User: What is the target, and where does the binder sit on it?

Target sequence: MQLEKELDIAEISAALHPKRRIVVLQREDGLYTYAEQYHYVSHYEGKIIAEGWATLPSDDIFSTSEIAETEGRAAFSRRYGVAY

Starting minibinder, 94 residues: SPEIVREFIRLAKEGEELERRIGELVKRLKKIGKAQEFLDSYPPAAKFFMAFSAVVEGEPPSEEAVRMLYGLVQFFKDHLKEAEERAAEEERRQ

Structure prediction before any mutation:
Amino acid sequence: MQLEKELDIAEISAALHPKRRIVVLQREDGLYTYAEQYHYVSHYEGKIIAEGWATLPSDDIFSTSEIAETEGRAAFSRRYGVAY
Amino acid sequence: SPEIVREFIRLAKEGEELERRIGELVKRLKKIGKAQEFLDSYPPAAKFFMAFSAVVEGEPPSEEAVRMLYGLVQFFKDHLKEAEERAAEEERRQ
Repeated sequence: MQLEKELDIAEISAALHPKRRIVVLQREDGLYTYAEQYHYVSHYEGKIIAEGWATLPSDDIFSTSEIAETEGRAAFSRRYGVAY
Repeated sequence: SPEIVREFIRLAKEGEELERRIGELVKRLKKIGKAQEFLDSYPPAAKFFMAFSAVVEGEPPSEEAVRMLYGLVQFFKDHLKEAEERAAEEERRQ
């Protein structure tokens, strides 16, 4: 899969990893999906040893990136009860 | 040092438990037809298994090996927790 678009970072205070976003991905077949990502930080002995964005499983396939974006925003808003 | 060896062994055992939990999650996801989507969207799991095996089998315990193994174990522990919570939500919708 390839990154098509990163949507804005939202702060979800109740989540294990509060910094979350939706990304739009292009599949190998040329169709589109969206996925939720969260920002992680790993520490060892008080030092950061890894950080980055992890991708959660994606569910749906769409014909265009615009539809994937619209559906991804809606799904994120429903899941967390926020404007996204 | 004996401390490094003990920590390496502790982390290796924790990694084996995580491997077992990933396998259980895959079995749960197969029941609802989501296993392949999880495996395709969860490339850290495959990367974790490859990296974990290389560290455990290929290198003597060192401070750098412990640091690398710790980072992998902690990342996958948290990521698996996120994925398990998502799977539980999906199962409740079924």

Model: The target is an Immunity protein 35 domain-containing protein, or possibly one domain of it. The site spans strands bearing Arg20, Tyr38, Tyr40 and Tyr44, loops bearing Leu16, His17 and Leu56 through Asp60, and a helix bearing Arg79. The binder faces it mainly with helices 2 and 4. All structures and binding changes here are computed, not measured.

User: Should the S41E variant be considered a downgrade from the start?

Model: Yes, a large predicted downgrade. Binder Ser41, in helix 2, rests against target Pro57, and with glutamate the binder cannot be placed reliably. A longer, charged side chain probably fits poorly against the proline ring. Serine stays.

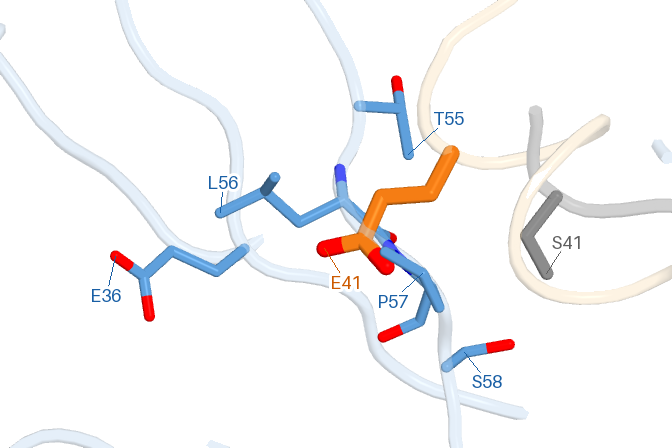
S41E laid onto the earlier design's pose, with the old side chain gray, the new one orange, and target residues including Leu56, Pro57 and Ser58 blue. Here and below, any dashes link polar atoms that lie close in one sampled model; the text follows the consensus of the predictions, so the two can differ.

User: True or false: E82A would cost the binder some binding.

Model: True, predicted binding falls sharply. Binder Glu82, in helix 4, hydrogen-bonds to target His17 and forms a salt bridge with target Arg20. Alanine's methyl group can do neither, which may be why no dependable complex emerges.

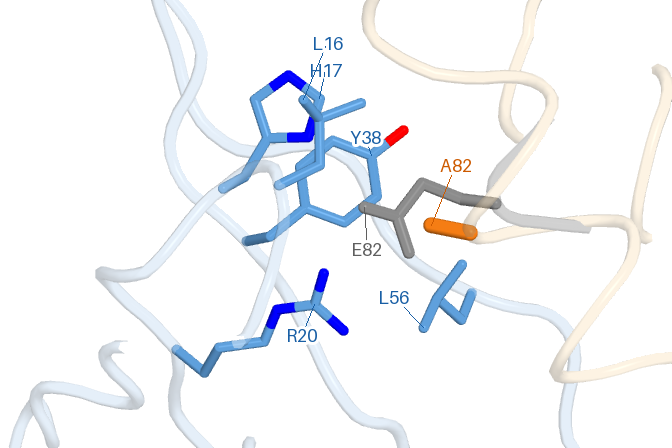
E82A with target His17, Arg20 and Tyr38.

User: Does V66F bring stronger binding?

Model: No, modelled binding weakens. Binder Val66, in helix 4, only grazes target Tyr44, and phenylalanine leaves the docking uncertain. The ring may lack room, though such a light contact explains little. The start remains the best design so far.

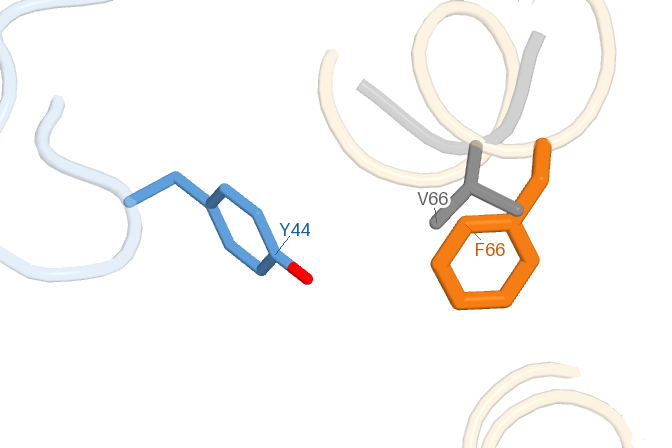
V66F beside target Tyr44.

User: After E37A, does binding go down?

Model: No, it is predicted to rise greatly. Binder Glu37, in helix 2, brushes target Ser58 and Asp59, whereas alanine settles against Asp59. Binder Glu90 also ceases to lie near that aspartate. The likely benefit is less negative charge facing an acidic loop. E37A is carried forward.

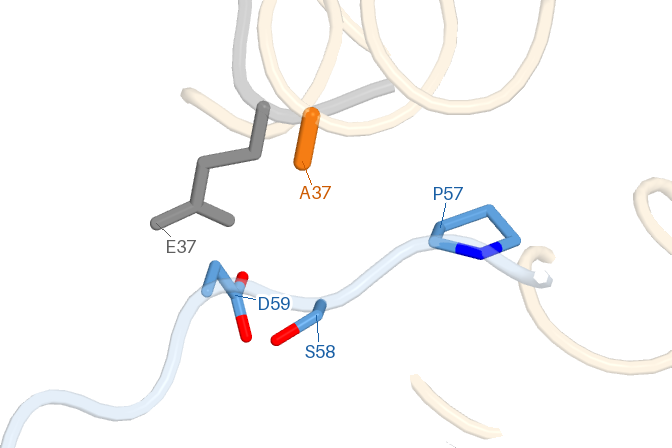
E37A with target Pro57, Ser58 and Asp59.

User: Is E82D a downgrade from this new best design?

Model: Yes, a steep one in the predictions. Binder Glu82 lies against target Leu16, His17 and Tyr38 while bonding to His17 and Arg20. With aspartate, no trustworthy arrangement appears. It keeps the charge but is a carbon shorter, suggesting that reach matters.

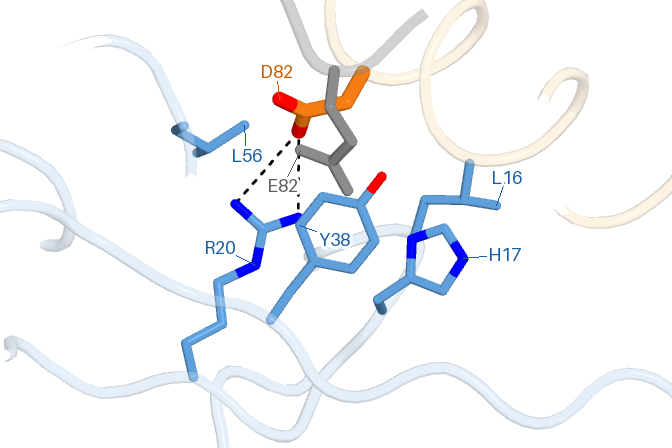
E82D with target Leu16, His17 and Arg20.

User: True or false: R86W would sacrifice some binding.

Model: False, it gains predicted binding. Binder Arg86, in helix 4, forms a salt bridge with target Glu36 and a hydrogen bond with Tyr80, but sits near the target's positive Arg20 and Arg79. Tryptophan instead lies against target Pro57 and hydrogen-bonds to its backbone. A salt bridge forms between binder Arg93 and target Asp60, while that between binder Glu89 and target Arg79 disappears. Exchanging repulsion for ring packing plausibly outweighs the losses. R86W is kept alongside E37A.

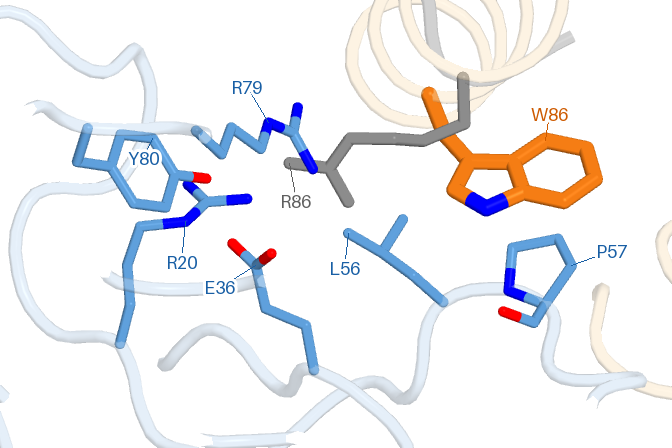
R86W with target Arg20, Glu36, Pro57 and Arg79.

User: Does H79D strengthen binding over the best design so far?

Model: No, computed binding is much weaker. Binder His79, in helix 4, both hydrogen-bonds to target Tyr38 and presses against it. Aspartate keeps the bond but loses the packing, and its charge may be costly beside an aromatic ring.

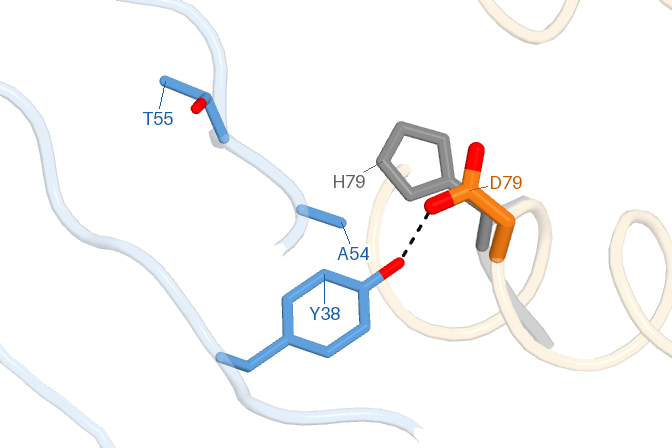
H79D with target Tyr38, Ala54 and Thr55.

User: With H79Q, does binding drop?

Model: Yes, it is expected to drop. Glutamine also preserves the hydrogen bond to target Tyr38 without histidine's packing, so the bond alone seems insufficient. Being neutral and longer may explain why it suffers less than aspartate.

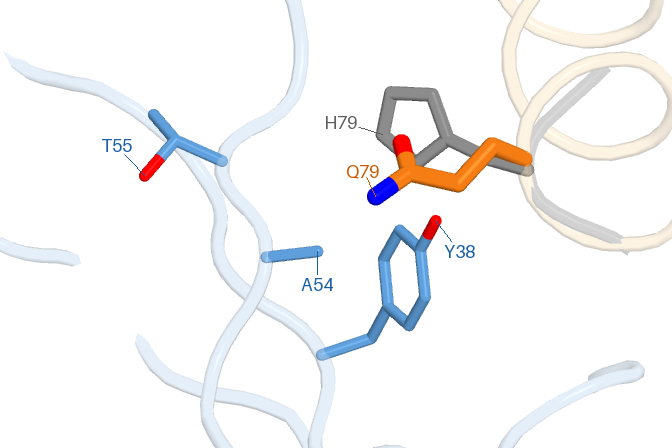
H79Q near target Tyr38 and Ala54.

User: Should F75A count as a step down?

Model: Yes, a predicted step down. Binder Phe75, in helix 4, leans on target Tyr40, while alanine merely skims target Ser42. Losing the contact between aromatic rings is the probable cost.

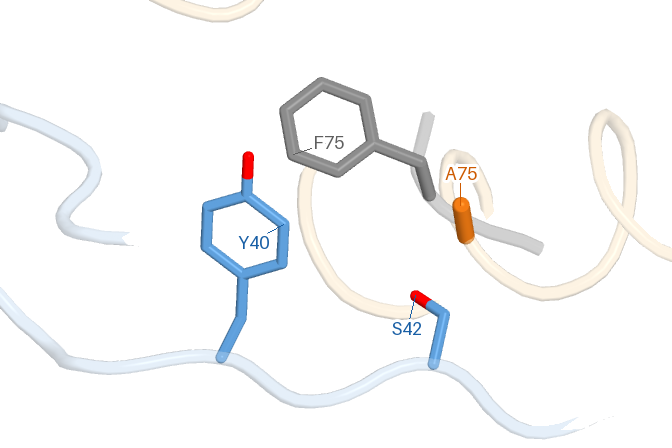
F75A with target Tyr40 and Ser42.

User: True or false: Y70R would give up some binding.

Model: True, modelled binding declines. Binder Tyr70, in helix 4, sits against target Tyr44, but arginine finds no lasting partner. Elsewhere, binder His79 gains contact with target Tyr40, and binder Asp78 loses contact with target His17. An aromatic ring apparently suits this spot better than a flexible, charged chain.

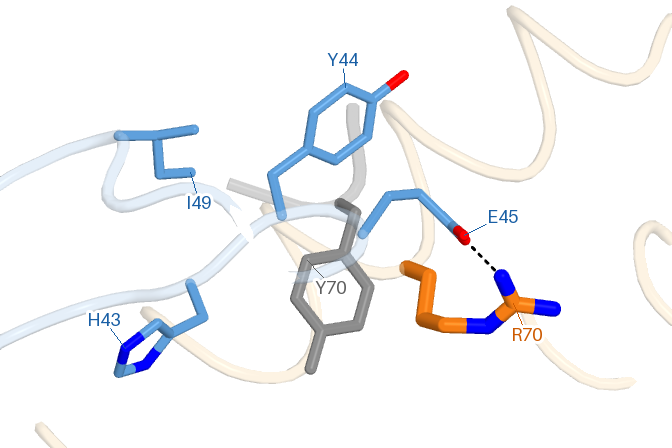
Y70R with target His43, Tyr44 and Ile49.

User: Does E82D give stronger binding now that the binder carries Trp86?

Model: No, predicted binding weakens greatly. Binder Glu82 still bonds to target His17 and Arg20 in this background, and aspartate again leaves the placement unresolved. The apparent need for glutamate's length persists.

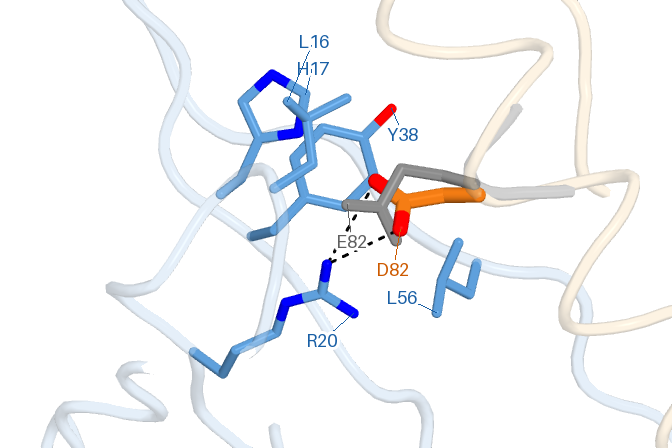
E82D with target His17, Arg20 and Leu56.

User: Does binding fall after F75K?

Model: Yes, it falls a long way in the predictions. Lysine replaces the binder ring that meets target Tyr40, and no reliable complex results. Since alanine does less harm, putting charge on this aromatic patch probably adds its own penalty.

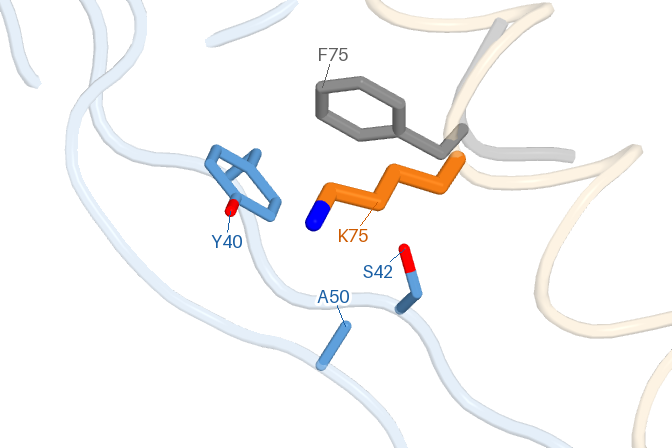
F75K laid onto the earlier design's pose, with target Tyr40, Ser42 and Ala50.

User: Is H79F a downgrade from the best design so far?

Model: Yes, a computed downgrade. Phenylalanine contacts target Tyr38 and Ala54, and the hydrogen bond to Tyr38 now comes from the binder's backbone. Binder Glu82 loses its packing against target His17, and a salt bridge from binder Glu89 to target Arg79 replaces that from binder Arg93 to target Asp60. A ring without histidine's polar atoms seems an incomplete substitute.

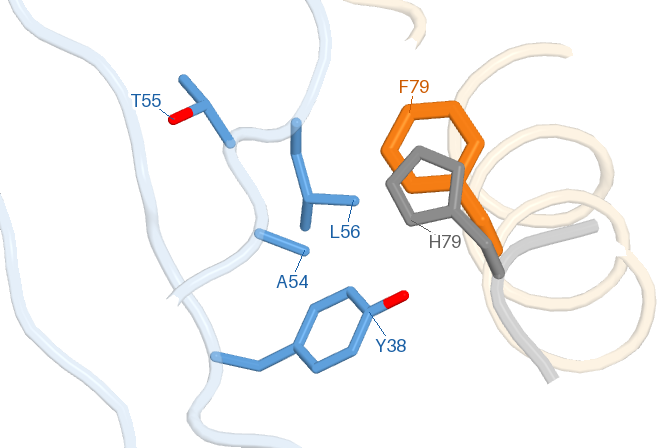
H79F with target Tyr38, Ala54 and Leu56.

User: True or false: K81A would cost some binding.

Model: False, predicted binding improves. Binder Lys81, in helix 4, rests on target Leu16, which alanine hardly reaches. The binder shifts, however: its Arg10 hydrogen-bonds to target Tyr44, its Gln74 bonds to target Ser42, and its Tyr42 meets target Pro57 in place of its Phe38. Binder Arg67 leaves target Tyr44, and binder Glu63 no longer sits near the like-charged target Glu45. The gain probably comes from this repositioning. K81A is carried forward.

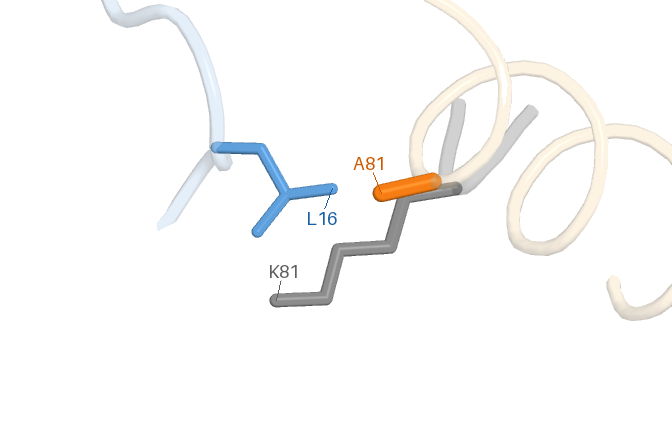
K81A beside target Leu16.

User: Does the reverse change W86R strengthen binding in this design?

Model: No, modelled binding becomes far weaker. Binder Trp86 covers target Leu56 and Pro57. Arginine recovers the salt bridge to target Glu36 but again approaches the target's Arg20 and Arg79. The binder shifts and loses the new contacts of its Arg10, Tyr42 and Gln74. This supports the idea that positive charge is poorly suited here. Tryptophan stays.

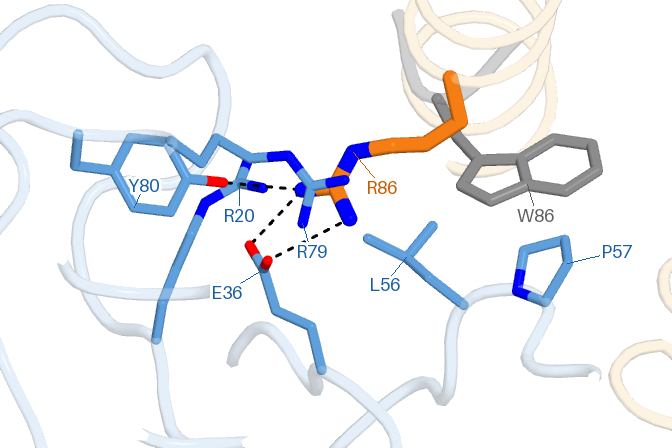
W86R with target Arg20, Leu56, Pro57 and Arg79.

User: After H79L, does binding go down?

Model: Yes, predicted binding goes down heavily. Binder His79 now nestles against target Tyr38 and Tyr40 and hydrogen-bonds to Tyr38, whereas leucine scarcely meets Tyr38. The binder's Arg10 and Gln74 also lose hydrogen bonds, and new packing by its Arg67 and Phe75 apparently cannot compensate. Leucine likely suffers from being neither flat nor polar.

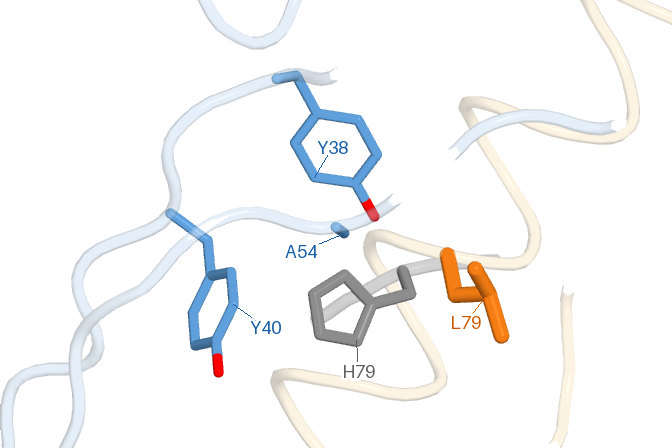
H79L with target Tyr38, Tyr40 and Ala54.

User: Which design is best overall?

Model: The variant combining E37A, K81A and R86W. It is predicted to bind far better than the start, and its interface is modelled with confidence.

Its sequence: SPEIVREFIRLAKEGEELERRIGELVKRLKKIGKAQAFLDSYPPAAKFFMAFSAVVEGEPPSEEAVRMLYGLVQFFKDHLAEAEEWAAEEERRQ

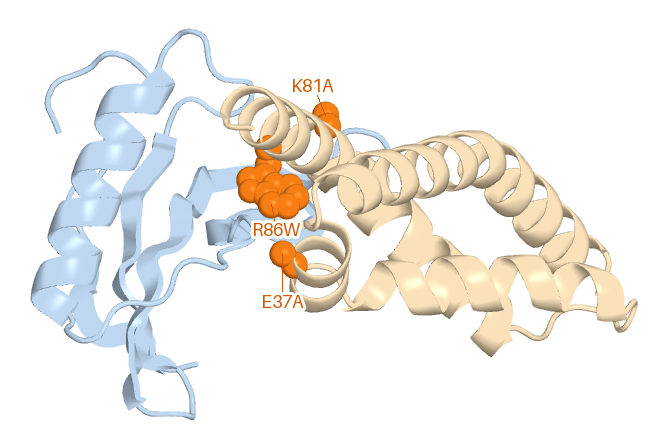
The whole final complex, with the target pale blue, the binder pale orange, and the side chains that differ from the start as orange spheres.

User: What does this target want from a binder?

Model: The predictions favor an interface carried mostly by binder helix 4. Position 82 favors glutamate, long enough to reach target His17 and Arg20. Position 79 favors histidine, which offers both packing and a hydrogen bond to target Tyr38. Aromatic side chains suit the surrounding spots: binder Tyr70 against target Tyr44, binder Trp86 against target Leu56 and Pro57, and binder Phe75, although its packing on target Tyr40 is absent from the final model.

Small side chains are favored at binder position 37, facing target Asp59, at 41, against target Pro57, and at 81, where alanine seems to permit a better fit.

On the binder, the predictions argue against glutamate at 37 or 41, phenylalanine at 66, positive charge at 70, 75 or 86, and shortening Glu82 or Phe75.